# Side-chain replacements in an antibody Fv against MmcQ

The target was the MmcQ protein from Bacillota.

Target sequence: MERKELLAYIEQKYQVQAEYLWQKFPTYAVFRQQANRKWFALVMTVPAAKLGLSGQGSEELLNVKLDPELVGLLKQMPGFLPAYHMNKATWISIRLKQIAAEQIKDLLAQSYDLTQK

Starting Fv, numbered sequentially along each chain: VH: QVQLVQSGAEVKKPGASVKVSCKASGYLFTDDAFHWVRQAPGQGLEWMGRIFLNEPNTKYAPRLQDRVTMTRDTSTSTVYMELSSLRSEDTAVYYCARDVVSEGEQMHVWGQGTTVTVSS VL: DVVMTQSPLSLPVTLGQPASISCKSSQSGSDFLWKLLLNWFQQRPGQSPRRLIYKASNLASGVPDRFSGSGSGTDFTLKISRVEAEDVGVYYCMQSLRVPYTFGQGTRLEIK

The structures were computed, as was every verdict on whether a replacement strengthened, weakened or preserved binding; nothing was measured.

## H:Phe52Arg

We begin with H:Phe52, whose ring rested on the target's Pro68. (H: and L: mark the heavy and light chains; target residues have no prefix.) With arginine here, the design was predicted to bind worse, so the starting Fv remained the incumbent, our best so far. No reliable bound arrangement emerged, but a flexible, charged chain may be a poorer partner for proline than an aromatic face.

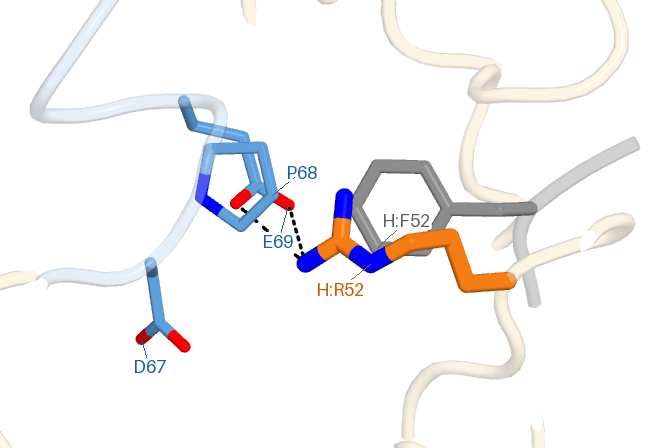
H:Phe52Arg near Asp67, Pro68 and Glu69, with the old side chain gray, the new one orange and target residues blue. Here and below, any dashes link polar atoms that lie close in one sampled model; the text counts only contacts that most of the models share.

## L:Leu97Arg

L:Leu97, in CDR-L3, only grazed Gln110. Replacing it with arginine gave a predicted loss and was dropped. The Fv could not be placed with confidence, and so faint an original contact does little to explain why.

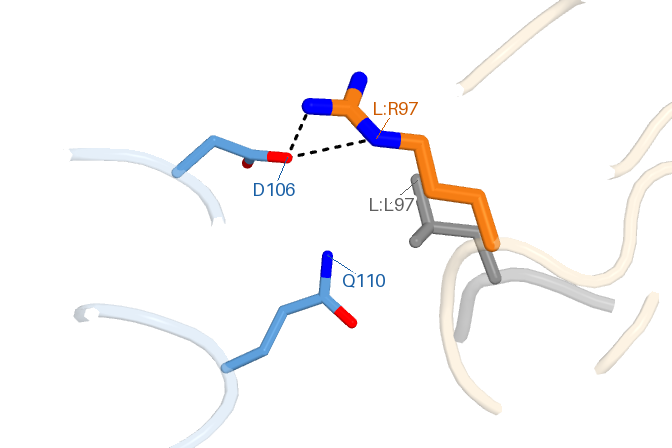
L:Leu97Arg with the target's Asp106 and Gln110.

## H:Asp99Ser/H:Val101Pro

Now to CDR-H3, where H:Asp99 held its negative charge close to that of Glu69, and H:Val101 lay against Pro68. The pair of replacements was predicted to bind far better, and this design became the incumbent.

H:Ser99 hydrogen-bonded to Glu69, and H:Pro101 settled against the same residue. Nearby, H:His35 gained a hydrogen bond to Glu69, H:Arg50 a salt bridge to Asp67, and H:Asn57 a contact with Pro68. Trading charge repulsion for a hydrogen bond is an appealing explanation, though this design alone could not separate the two replacements.

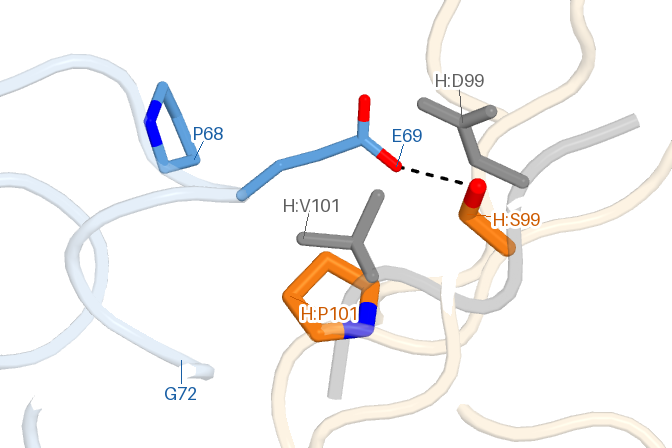
H:Asp99Ser/H:Val101Pro beside the target's Pro68, Glu69 and Gly72.

## H:Ser99Thr/H:Gly104Ile/L:Leu36Arg

In the incumbent, H:Ser99 bonded to Glu69, H:Gly104 brushed Gly72, Leu73 and Gln76, and L:Leu36 sat against Leu73, Leu74 and Met77. Changing all three was predicted to be severely damaging, and none was kept. There was no trustworthy pose to inspect. Added bulk may have crowded CDR-H3, or arginine may have brought charge onto a greasy surface.

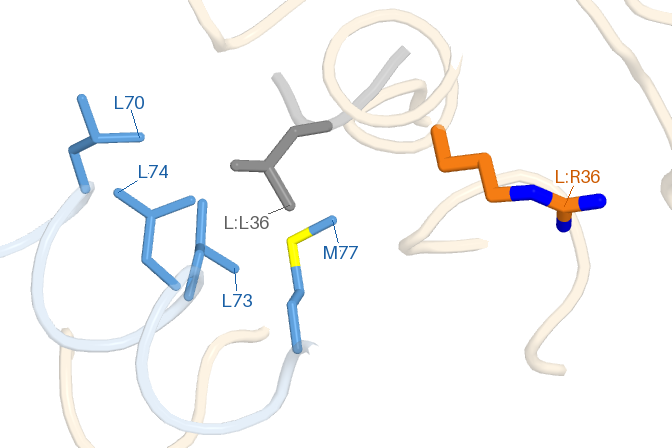
L:Leu36Arg among the target's Leu70, Leu73, Leu74 and Met77.

## H:Arg50Phe

H:Arg50, in CDR-H2, formed salt bridges with Asp67 and Glu69. Phenylalanine in its place produced a large predicted loss, so arginine stayed. The new complex was too uncertain to read, but a neutral ring cannot form salt bridges, and the acidic pair probably needed that positive partner.

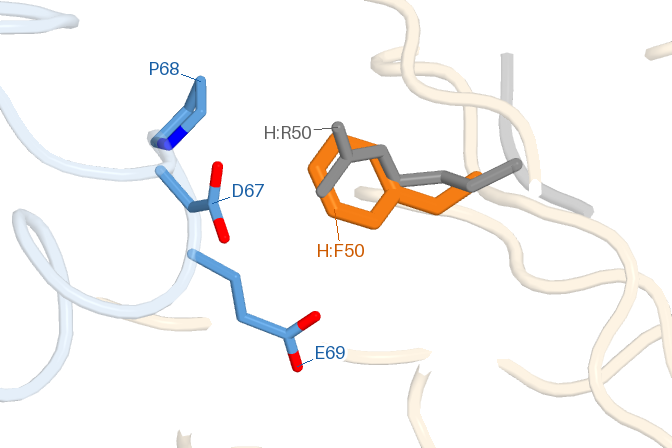
H:Arg50Phe next to the target's Asp67, Pro68 and Glu69.

## H:Arg50Ala/L:Leu36Asn/L:Tyr101Leu

This design replaced H:Arg50, which bridged Asp67 and Glu69, and L:Tyr101, which skimmed the same acids, along with L:Leu36 on Leu73, Leu74 and Met77. It was predicted to destabilize the complex greatly, and the incumbent stood. No dependable geometry resulted. Losing the arginine again might have been enough, although a polar asparagine on the hydrophobic patch or the missing tyrosine could have contributed.

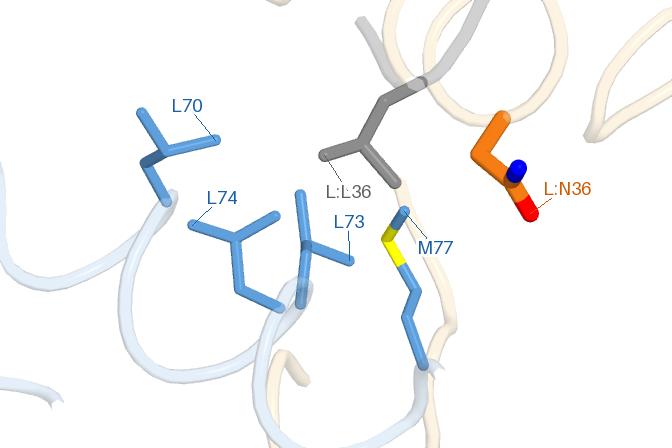
L:Leu36Asn with the target's Leu70, Leu73, Leu74 and Met77.

## H:Phe52Arg/L:Arg98Tyr

H:Phe52 still lay on Pro68, while L:Arg98 made only glancing contact with Gln110. The double replacement was predicted to bind worse and was set aside. This time H:Arg52 could be seen against Pro68, but H:Asn57 lost its contact there, and L:Tyr98 found no steady partner. Reaching the proline may not be the same as fitting it, though the light-chain change could share the blame.

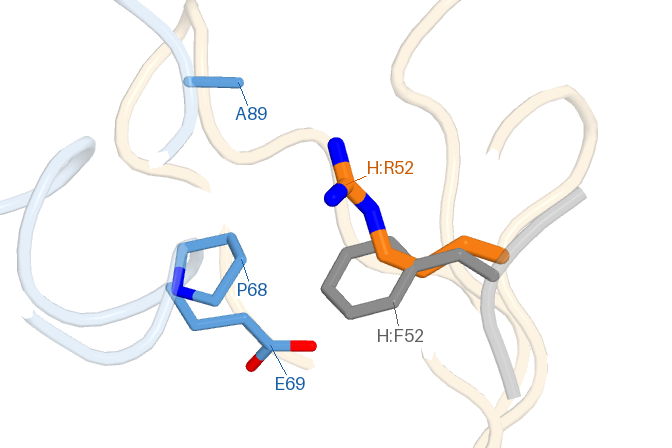
H:Phe52Arg with the target's Pro68, Glu69 and Ala89.

## L:Phe32Trp

Over in CDR-L1, L:Phe32 nestled among Leu74, Met77, Phe80, Gln103 and Leu107. Tryptophan was predicted to be advantageous and was carried forward.

The indole kept Leu74, Gln103 and Leu107, gave up Met77 and Phe80, and both touched and hydrogen-bonded to Asp106. H:Pro101 also picked up Pro68. Notice that tryptophan offers a ring NH, which phenylalanine lacks. That probably suited a hydrophobic site with an acid at its rim.

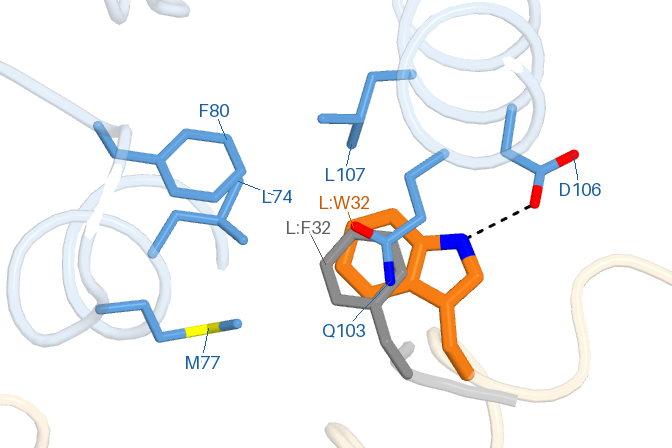
L:Phe32Trp amid the target's Leu74, Met77, Phe80, Gln103, Asp106 and Leu107.

## L:Ser30Thr

In the same loop, L:Ser30 lay against Asp106 and hydrogen-bonded to it. Threonine brought a predicted loss and was not adopted. It still touched Asp106, but the hydrogen bond was gone, perhaps because the extra methyl group turned the hydroxyl away.

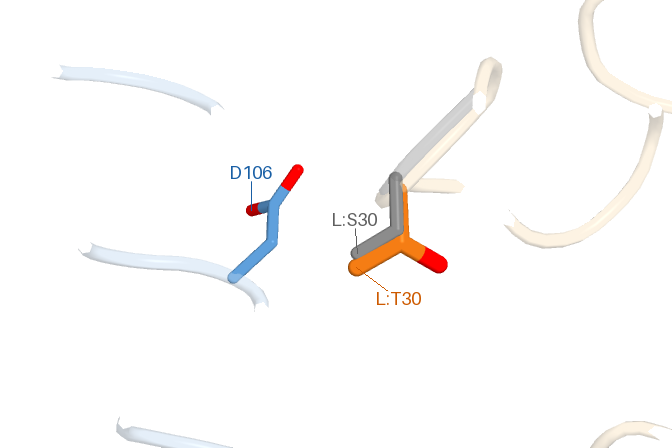
L:Ser30Thr beside the target's Asp106.

## L:Leu36Phe/L:Leu97Tyr

L:Leu36 now contacted Leu73 and Met77, and L:Leu97 just reached Gln110. Making both aromatic was predicted to destabilize the complex, so both leucines remained.

Yet there were new contacts. L:Phe36 spread across Leu70, Leu73, Leu74 and Met77, and backbone hydrogen bonds linked L:Tyr97 to Gln110 and H:Ser102 to Gln76. L:Tyr101 bonded to Glu69, and H:Pro101 exchanged Pro68 for Gly72. However, L:Trp32 lost its hydrogen bond to Asp106. The larger rings may have shifted the Fv away from a better fit.

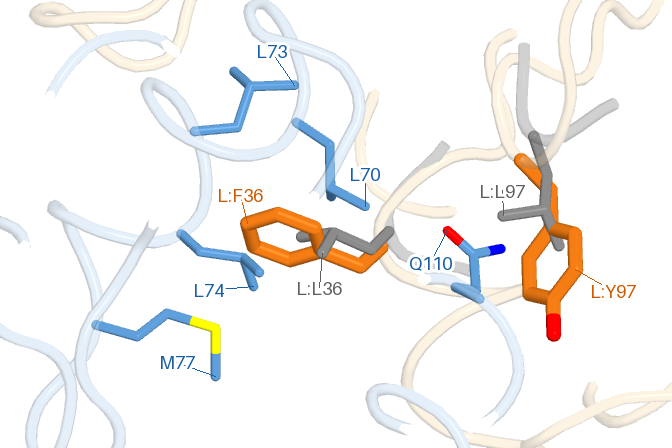
L:Leu36Phe/L:Leu97Tyr with the target's Leu70, Leu73, Leu74, Met77 and Gln110.

## H:His35Trp/L:Ser30Asn/L:Tyr101Leu

H:His35, in CDR-H1, hydrogen-bonded to Glu69, as L:Ser30 did to Asp106, while L:Tyr101 lay at the fringe of Asp67 and Glu69. With all three replaced, the design was predicted to bind far worse and was discarded.

L:Asn30 preserved the bond to Asp106, but H:Trp35 scarcely met Glu69 and L:Leu101 had no lasting contact. H:Gln106 lost a hydrogen bond to Glu69, and L:Leu33 left Gln110. A salt bridge from H:Lys59 to Asp67 and contact between L:Trp32 and Phe80 did not compensate. Disrupted bonding around Glu69 seems the likeliest cause.

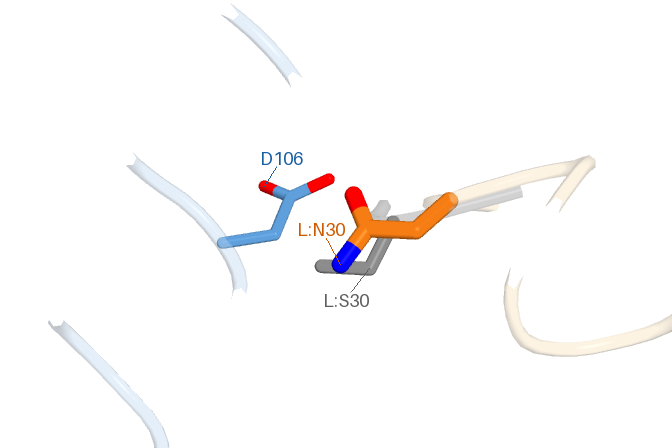
L:Ser30Asn next to the target's Asp106.

## H:Phe52Gly/L:Leu36Ile

Here the outgoing residues were H:Phe52, on Pro68, and L:Leu36, on Leu73 and Met77. The combination was predicted to be damaging, leaving the incumbent in place. L:Ile36 retained leucine's partners, whereas H:Gly52 made no stable contact and H:Pro101 slipped off Pro68. Uncovering that proline plausibly explains the result, although isoleucine was not tested alone.

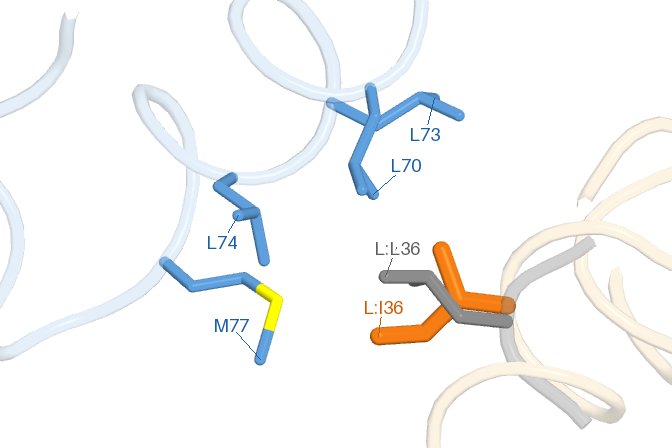
L:Leu36Ile near the target's Leu70, Leu73, Leu74 and Met77.

## H:Glu55Leu/L:Trp34Gln/L:Arg98His

These positions were peripheral: H:Glu55 in CDR-H2 hardly reached Ala89, L:Trp34 had no consistent partner, and L:Arg98 brushed Gln110. Together, the replacements gave a predicted gain, and all three entered the incumbent.

H:Leu55 pressed against Pro68 and Ala89, while neither L:Gln34 nor L:His98 engaged the target steadily. H:Gln106 gained contact with Leu73, and L:Ser30 let go of Asp106 entirely. Extra nonpolar cover around Pro68 is the most visible explanation, but the credit belongs to the set.

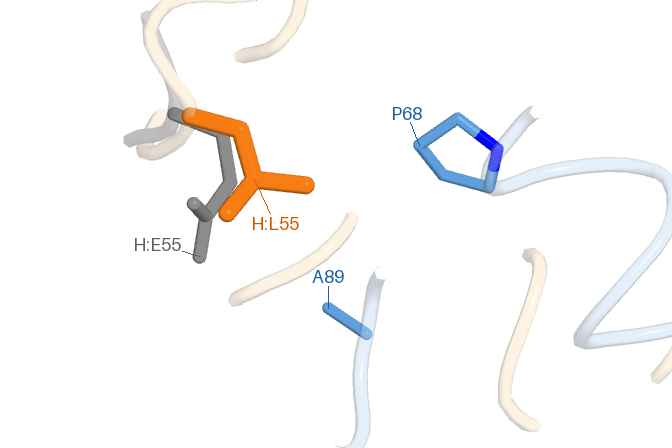
H:Glu55Leu with the target's Pro68 and Ala89.

## H:Pro101Ser

Back in CDR-H3, H:Pro101 leaned on Glu69. Serine was predicted to be tolerated, with no clear advantage, so proline stayed. H:Ser101 made only light contact with Pro68, Glu69, Gly72 and Leu73, suggesting that close packing here mattered little.

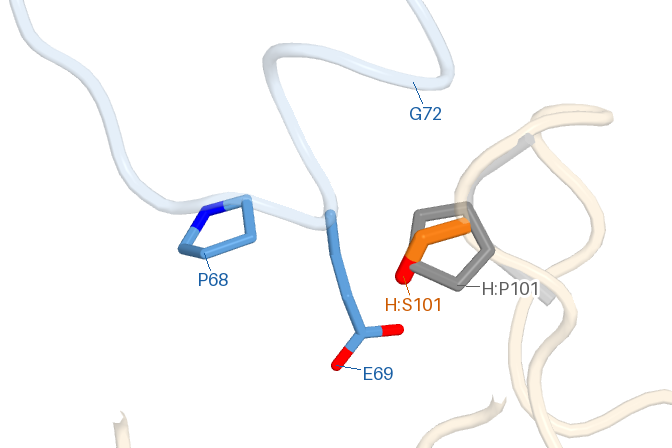
H:Pro101Ser near the target's Pro68, Glu69 and Gly72.

## H:Pro101Val

This design returned the same proline, still against Glu69, to the original valine. Predicted binding was essentially unchanged, and the incumbent was retained. Valine also rested on Glu69, as H:Ala33 and H:Phe52 now did. Since proline was dispensable in this background, the earlier large predicted gain probably came mainly from H:Asp99Ser.

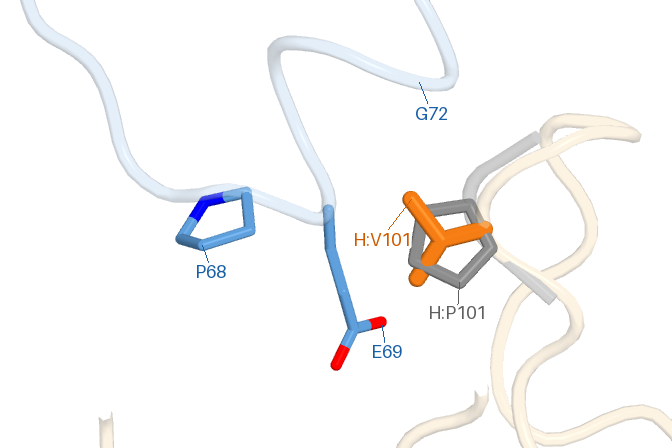
H:Pro101Val alongside the target's Pro68, Glu69 and Gly72.

## H:Glu55Leu/H:Asp99Ser/H:Val101Pro/L:Phe32Trp/L:Trp34Gln/L:Arg98His

The best design carried these six replacements. It was predicted to bind far better than the starting Fv, and its interface was modelled with confidence.

Its sequence: VH: QVQLVQSGAEVKKPGASVKVSCKASGYLFTDDAFHWVRQAPGQGLEWMGRIFLNLPNTKYAPRLQDRVTMTRDTSTSTVYMELSSLRSEDTAVYYCARSVPSEGEQMHVWGQGTTVTVSS VL: DVVMTQSPLSLPVTLGQPASISCKSSQSGSDWLQKLLLNWFQQRPGQSPRRLIYKASNLASGVPDRFSGSGSGTDFTLKISRVEAEDVGVYYCMQSLHVPYTFGQGTRLEIK

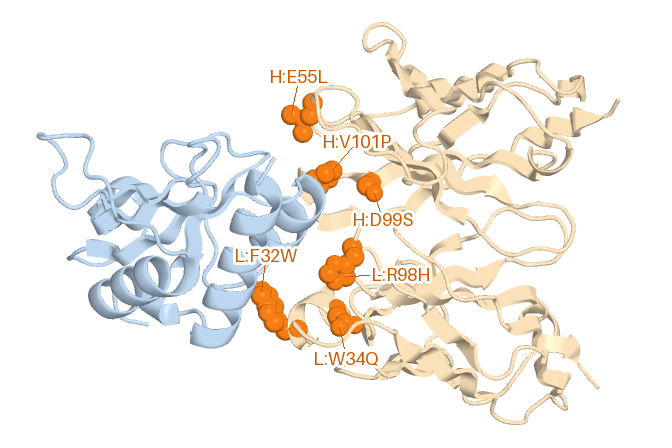
The whole final complex, with the target pale blue, the Fv pale orange and side chains that differ from the start as orange spheres.

So what did MmcQ want from a binder? At Asp67 and Glu69, the predictions favored a positive charge from H:Arg50, with compact hydrogen-bond donors for Glu69 at H:His35 and H:Ser99. Around Pro68 they favored nonpolar cover from aromatic H:Phe52 and probably H:Leu55. On the hydrophobic helical surface, the preferred design placed aliphatic L:Leu33, L:Leu36 and L:Leu37 across Leu70, Leu73 and Met77, while L:Trp32 combined packing at Leu74 and Leu107 with a hydrogen bond to Asp106. Position H:101 accepted proline, serine or valine.

The predictions argued against an acid beside Glu69, removing H:Arg50 or the H:Phe52 ring, and introducing L:Thr30 or L:Arg97. Designs that enlarged H:His35 or replaced L:Leu36 also fared worse, though always with other changes present. Extra contacts did not ensure a predicted gain, particularly when hydrogen bonds at Glu69 or from L:Trp32 were lost along the way.